Engineer: The target is a GntR family transcriptional regulator from Streptomyces.

Target sequence: MMSLDRDAMTPLYVQLANVLRERIRNGEVPVGRRLPSQAELEEETGGTVSRRTIKSALELLADEGLVQGVQGKGVFVMALPPAGTNG

Starting nanobody sequence: EVQLVESGGGLVQPGRSLTLSCAASGFTSDSPLTGWYRQAPGKQRELVAAIVEDKLKYIDSVRGRFTISRDNAKNSIYLQMNSLRPEDTALYYCARMGKSPELGEYILYWGQGTQVTVSS

The two are predicted to dock like this:
């Protein structure tokens, strides 16, 4: 179960993006494979985040070049994060 | 059976050009994502350029120098690489999204790669 902190200074969408980035880094979702859907991610958070928050997290990862949405097929991992810090 | 075969790599001097080609076979439908990755020694494989549905995408370090294109009649994609630099040295892989019969979902397939070496 994914645990996010609504009361933290870090916005929820950044917290979610950080969780997903680490799943990509550790190979939980390999390059070329699909991330869980927005509905699956919403359920995984126990409904604590909105679909807008999930969309914002995915857009952040896409801006970093890590994922790519493909219409009707989902969001796919395109690259691993850099080996060092995400600077 | 899915097959991707890259060609066109070689040894060139900085500032020169190469065209990479990738022929695809065994895919059952048009691919919504196809492109080129590269992997330099000691580094992670990285996306270089892609066609996602109708949109072209490039990483910043190659934008303006590399051009991806597609010939649907030949089921092929190309990477025109101009103004090559030593840091472009890498094994270049063609990649294409297709539906996996084993998984029942779309995944990215890769070819064997073609070597590009840019050196004086």
């Amino acid at each position: 179960m994914m645990s996010l902190d609504r009361d933290a200074m870090t916005p929820l969408y950044v917290q979610l993006a950080n969780v997903l980035r680490e799943r990509i880094r550790n190979g939980e979702v390999p390059v070329g494979r699909r991330l869980p859907s927005q509905a699956e991610l919403e359920e995984e958070t126990g409904g604590t985040v909105s679909r807008r928050t999930i969309k914002s997290a995915l857009e952040l990862l896409a801006d970093e070049g890590l994922v790519q949405g493909v219409q009707g097929k989902g969001v796919f991992v395109m690259a691993l994060p850099p080996a060092g810090t995400n600077g | 059976e899915v097959q991707l075969v890259e060609s066109g790599g070689g040894l060139v001097q900085p500032g020169r050009s190469l065209t990479l080609s990738c022929a695809a076979s065994g895919f059952t439908s048009d691919s919504p994502l196809t492109g080129w990755y590269r992997q330099a020694p000691g580094k992670q494989r990285e996306l270089v350029a892609a066609i996602v549905e109708d949109k072209l995408k490039y990483i910043d370090s190659v934008r303006g120098r590399f051009t991806i294109s597609r010939d649907n009649a030949k089921n092929s994609i190309y990477l025109q690489m101009n103004s090559l630099r030593p840091e472009d040295t890498a094994l270049y892989y063609c990649a294409r999204m297709g539906k996996s019969p084993e998984l029942g979902e779309y995944i990215l397939y890769w070819g064997q790669g073609t070597q590009v070496t840019v050196s004086s």

Analyst: All structures and effects on binding here are a prediction model's presumably reasonable guesses, not measurements.

Engineer: Numbering sequentially along each chain, is the binder with V52A predicted to be weaker or stronger?

Analyst: Much weaker. In the starting design, our incumbent, Val52 in the binder's CDR2 loop rests against target Gln68. With the smaller alanine, the binder has no reliable placement, though that contact hardly explains so large a drop.

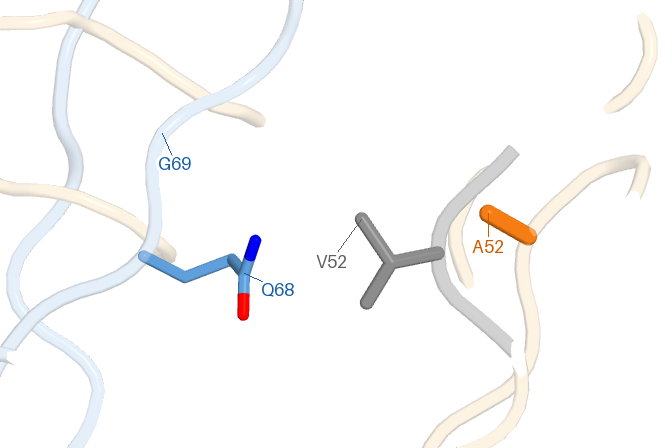
V52A laid onto the earlier pose, with the old side chain gray, the new one orange, and target Gln68 and Gly69 blue. In every panel, a dashed line is a polar contact in that particular model; a bond that most other predictions lack is treated as absent in the text.

Engineer: If we swap in L103Q, does the binder hold on any differently?

Analyst: Yes, it is predicted to lose hold. Leu103 in CDR3 only grazes target Arg33, yet polar glutamine leaves the docking uncertain. Such a faint contact offers little explanation.

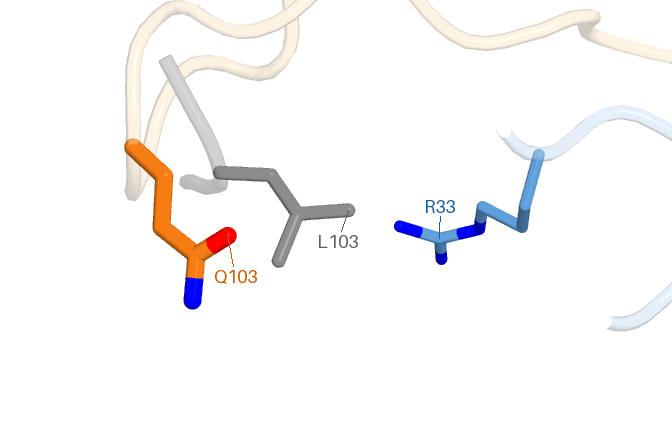
L103Q beside target Arg33.

Engineer: Does V52L cost us anything in binding?

Analyst: Yes, a great deal of predicted binding. Leucine lengthens the side chain facing target Gln68, and no convincing complex forms. Room there may be limited.

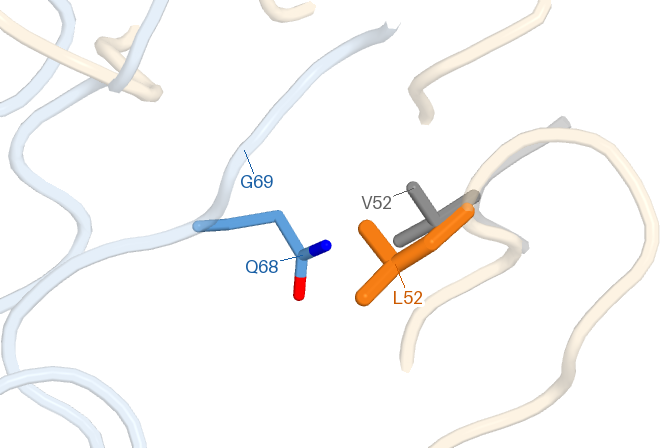
V52L laid onto the earlier pose, with target Gln68 and Gly69.

Engineer: Weaker or stronger with E53Y and L108T together?

Analyst: Weaker in the prediction, with no settled position. Glu53 in CDR2 lies against target Gln71 and hydrogen-bonds to its backbone, while Leu108 in CDR3 meets target Gly32 through packing and a backbone-to-backbone hydrogen bond. A bulky ring could disturb the former site, or branched threonine the latter.

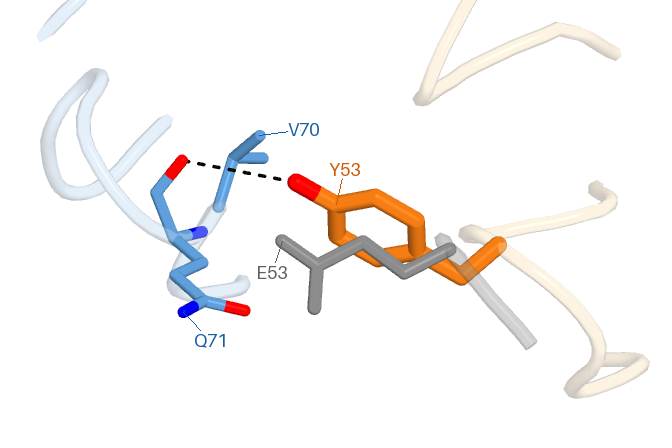
E53Y with target Val70 and Gln71.

Engineer: Does the M97I variant hold the target any differently?

Analyst: Yes, its computed hold is weaker and its placement doubtful. Met97 in CDR3 sits on target Val70 and Phe76, a hydrophobic patch on the strands. Isoleucine is also hydrophobic, so its branching near the backbone may be the difficulty.

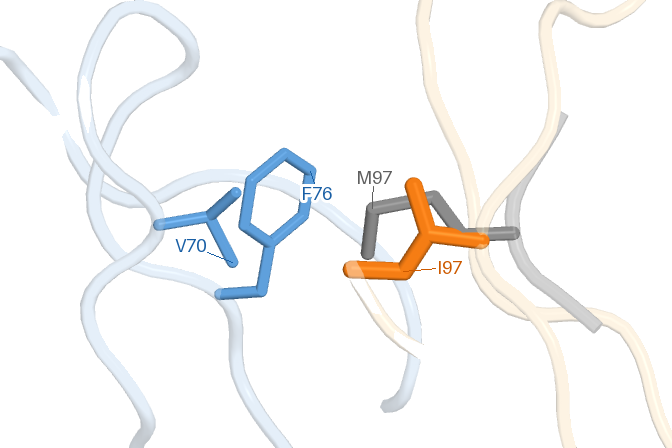
M97I with target Val70 and Phe76.

Engineer: Is there a cost to pairing Y106L with I107W?

Analyst: Yes, predicted binding falls. In CDR3, Tyr106 lies against target Lys73 and Phe76, and Ile107 against target Arg33. Removing a ring and adding a larger one next door leaves no dependable docking, and either swap could be responsible.

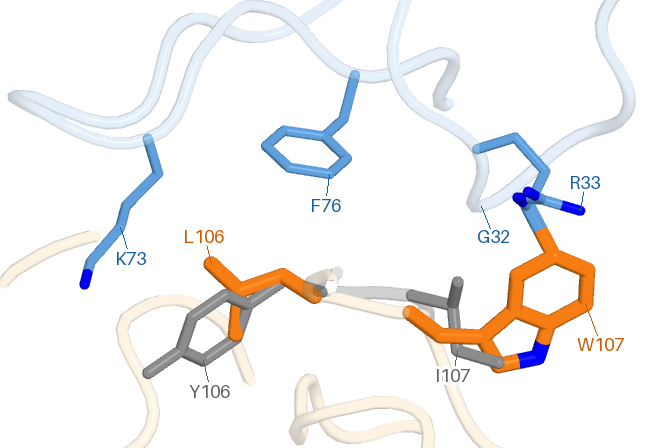
Y106L and I107W with target Gly32, Arg33, Lys73 and Phe76.

Engineer: Weaker or stronger: the binder with K57T?

Analyst: Stronger, as modelled, so this becomes the incumbent. Lys57 in CDR2 just brushes target Gln68, and threonine makes no lasting contact. Shedding a long, charged side chain at the rim may help, but no new interaction accounts for the gain.

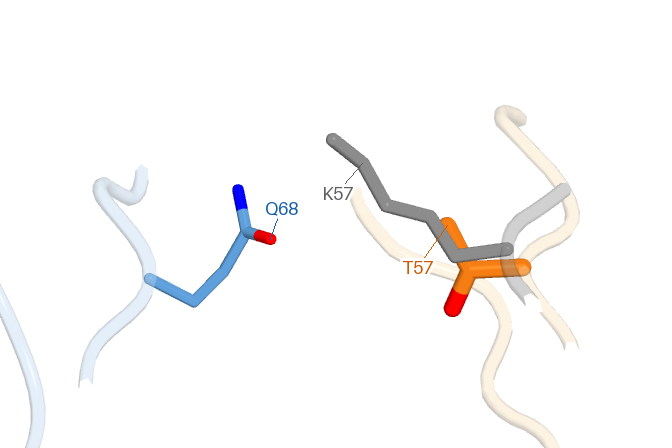
K57T near target Gln68.

Engineer: If we add E53S to that, does the hold change?

Analyst: Yes, it is expected to loosen. The incumbent's Glu53 touches target Val70 and Gln71 and hydrogen-bonds to the latter's backbone. Serine keeps none of this, probably because it is too short to reach.

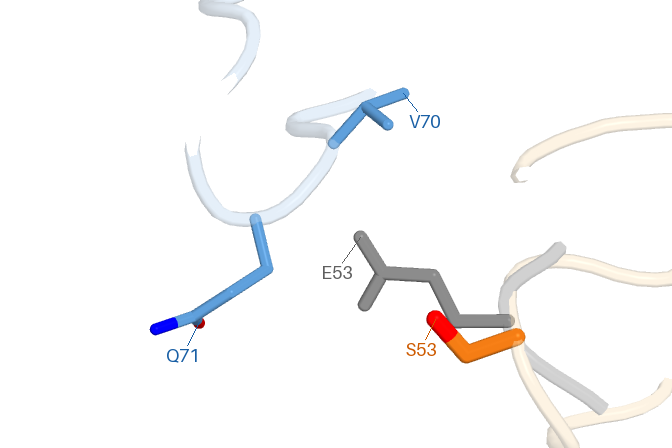
E53S with target Val70 and Gln71.

Engineer: Do D30Q and L33N together cost us anything?

Analyst: Yes, predicted binding drops sharply, and the binder finds no clear seat. In CDR1, Asp30 has no stable contact, whereas Leu33 leans on target Met78. Polar asparagine would suit that greasy neighbour poorly, though the pairing prevents blaming it alone.

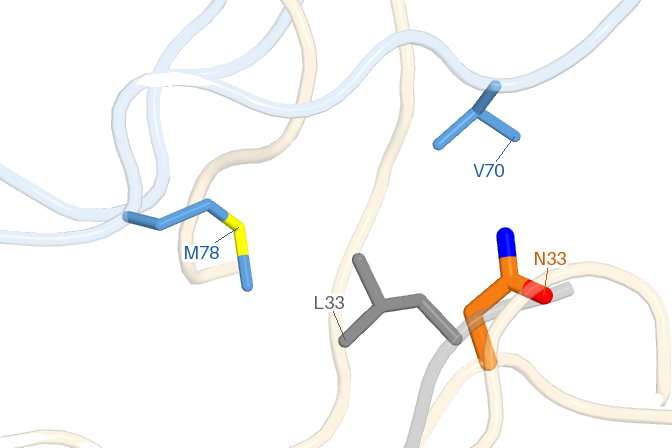
L33N laid onto the earlier pose, with target Val70 and Met78.

Engineer: Weaker or stronger with Y106L by itself?

Analyst: Far weaker in the prediction, with no trustworthy arrangement. Binder Tyr106 can offer a broad aromatic face to target Phe76 and the hydrocarbon stem of target Lys73. Leucine's hydrophobicity apparently cannot replace that shape and reach.

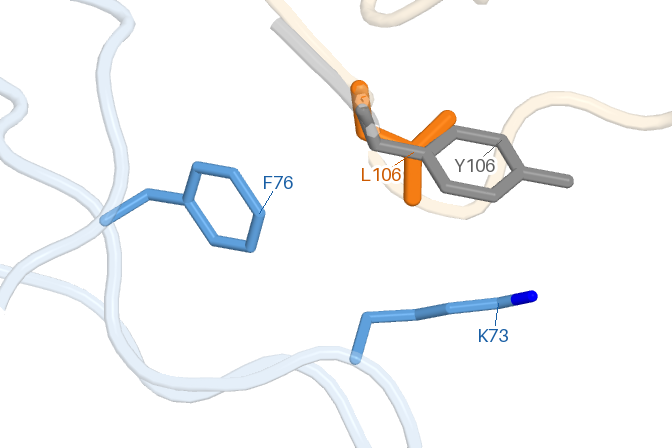
Y106L with target Lys73 and Phe76.

Engineer: If we swap in M97L and K99Y, does the binder grip differently?

Analyst: Yes, it is predicted to grip better, and both join K57T in the incumbent. Binder Leu97 still covers target Val70 and Phe76, while CDR3 position 99 has no persistent contact as lysine or tyrosine. Binder Leu33 now reaches target Val70. Meanwhile, binder Gln44 loses its hydrogen bond to the target's Pro81 backbone, and binder Glu105 its salt bridge to target Arg34. Leucine may fit the patch with less flexibility than methionine, but neither swap can take sole credit.

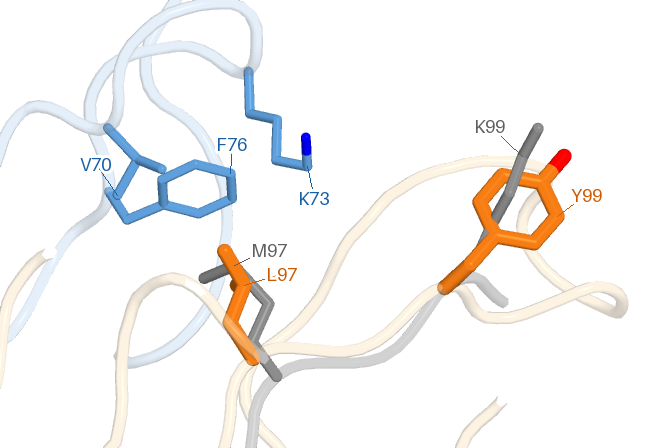
M97L and K99Y with target Val70, Lys73 and Phe76.

Engineer: Does L33N with I107Y cost any binding?

Analyst: Yes, the computed loss is large, and the docking becomes unreliable. The incumbent's Leu33 nestles among target Gln68, Val70 and Met78, and its Ile107 meets target Arg33. Both variants containing L33N fare badly, suggesting a need for hydrophobic packing there, but tyrosine's bulk could also contribute.

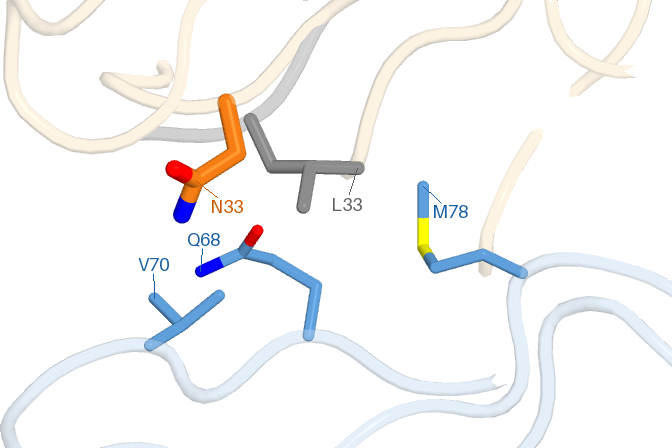
L33N laid onto the earlier pose, with target Gln68, Val70 and Met78.

Engineer: Is the L108Q variant weaker or stronger?

Analyst: Weaker, by prediction. Glutamine preserves leucine's packing and backbone hydrogen bond with target Gly32, and binder Glu105 even regains its salt bridge to target Arg34. The contacts do not explain the decline.

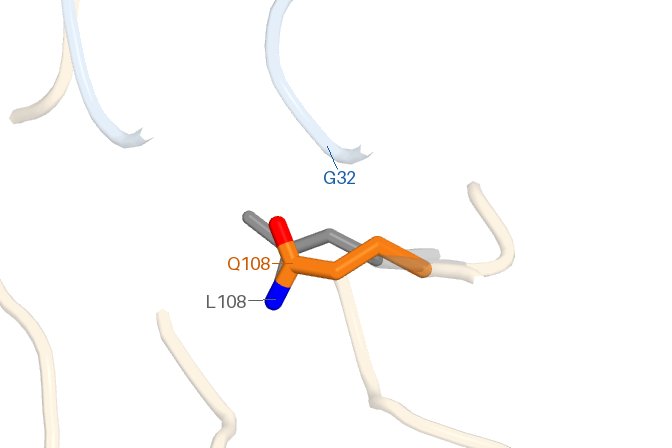
L108Q beside target Gly32.

Engineer: With L97Y and I107Y swapped in, is the hold any different?

Analyst: Yes, the modelled hold is far poorer, with no clear binding position. Rings replace binder Leu97, against target Val70 and Phe76, and binder Ile107, against target Arg33. Crowding is plausible at either site.

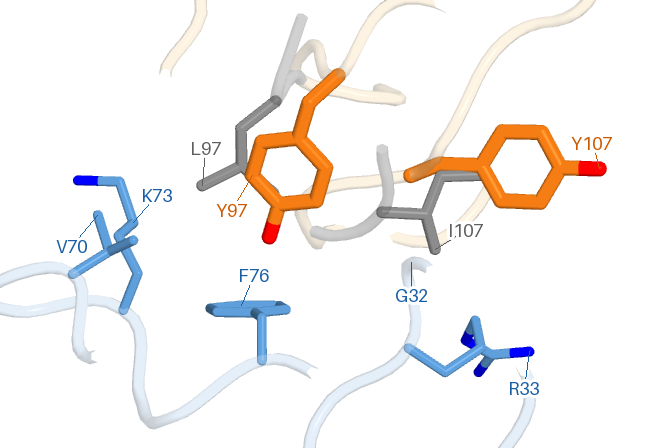
L97Y and I107Y with target Gly32, Arg33, Val70, Lys73 and Phe76.

Engineer: Do we pay anything for L103Y with I107V?

Analyst: No, predicted binding stays about level, and the incumbent remains. Binder Val107 touches target Arg33 as isoleucine does, and binder Tyr103 settles against that arginine where leucine only skims it. The salt bridge from binder Glu105 to target Arg34 also returns, without any net benefit.

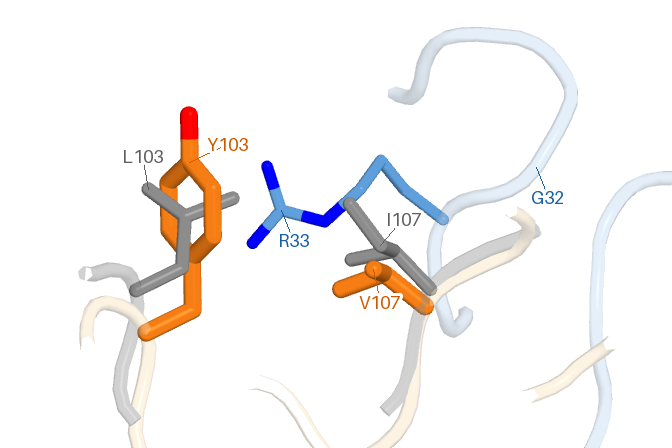
L103Y and I107V with target Gly32 and Arg33.

Engineer: Weaker or stronger: V52A on the present incumbent?

Analyst: Predicted stronger, and it is carried forward. Alanine keeps valine's contact with target Gln68. Binder Tyr37 gains packing against target Val31, while binder Gln44 leaves target Leu80, suggesting a small shift in seating. The same swap is very damaging in the starting design, so its effect depends on the background, here K57T, M97L and K99Y.

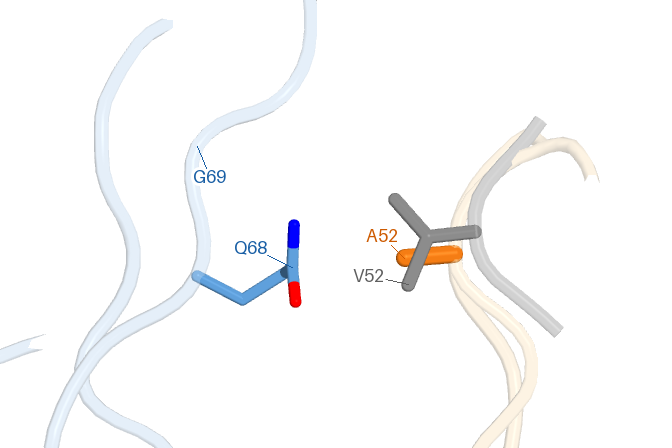
V52A with target Gln68 and Gly69.

Engineer: If we swap in L103P, does the binder hold on differently?

Analyst: Yes, its expected hold weakens. Binder position 103 loses its glancing touch on target Arg33, and binder Glu105 loses its salt bridge to that residue. Proline restricts the backbone and may reshape CDR3 enough to displace the glutamate.

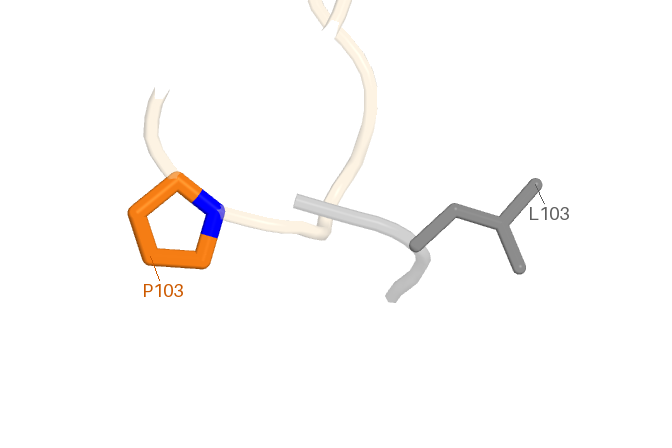
L103P with the old binder laid onto the new pose and no target residue close enough to draw.

Engineer: Which design comes out best overall?

Analyst: The one carrying V52A, K57T, M97L and K99Y. It is predicted to bind far better than the start, with moderate confidence in its interface.

Final sequence: EVQLVESGGGLVQPGRSLTLSCAASGFTSDSPLTGWYRQAPGKQRELVAAIAEDKLTYIDSVRGRFTISRDNAKNSIYLQMNSLRPEDTALYYCARLGYSPELGEYILYWGQGTQVTVSS

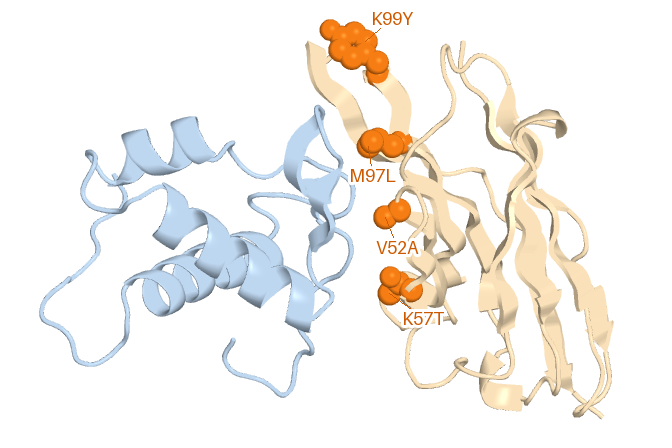
The whole final complex, with the target pale blue, the binder pale orange and the side chains changed from the start as orange spheres.

Engineer: So what does this target want from a binder?

Analyst: The predictions favor hydrophobic cover over target Val70, Phe76 and Met78. On the binder, that means leucine at 33 and 97 and an aromatic ring at 106, with Tyr106 the most directly supported. Binder Pro32 and framework Tyr37, Leu47 and Trp110 add contacts, although no swap tests them.

Around that core, they favor binder Glu53 reaching the target's Gln71 backbone, binder Leu108 bonding to the target's Gly32 backbone, and binder Glu105 pairing with target Arg33. A modest aliphatic side chain at binder position 107 suits that same arginine. In CDR2, threonine is preferred to lysine at 57, and alanine to valine at 52 only in the later background.

They disfavor serine at binder position 53, leucine at 52 or 106, isoleucine at 97, glutamine at 103 or 108, and proline at 103. Asparagine at 33 and large rings at 53, 97 or 107 also look best avoided, though that evidence comes only from paired swaps.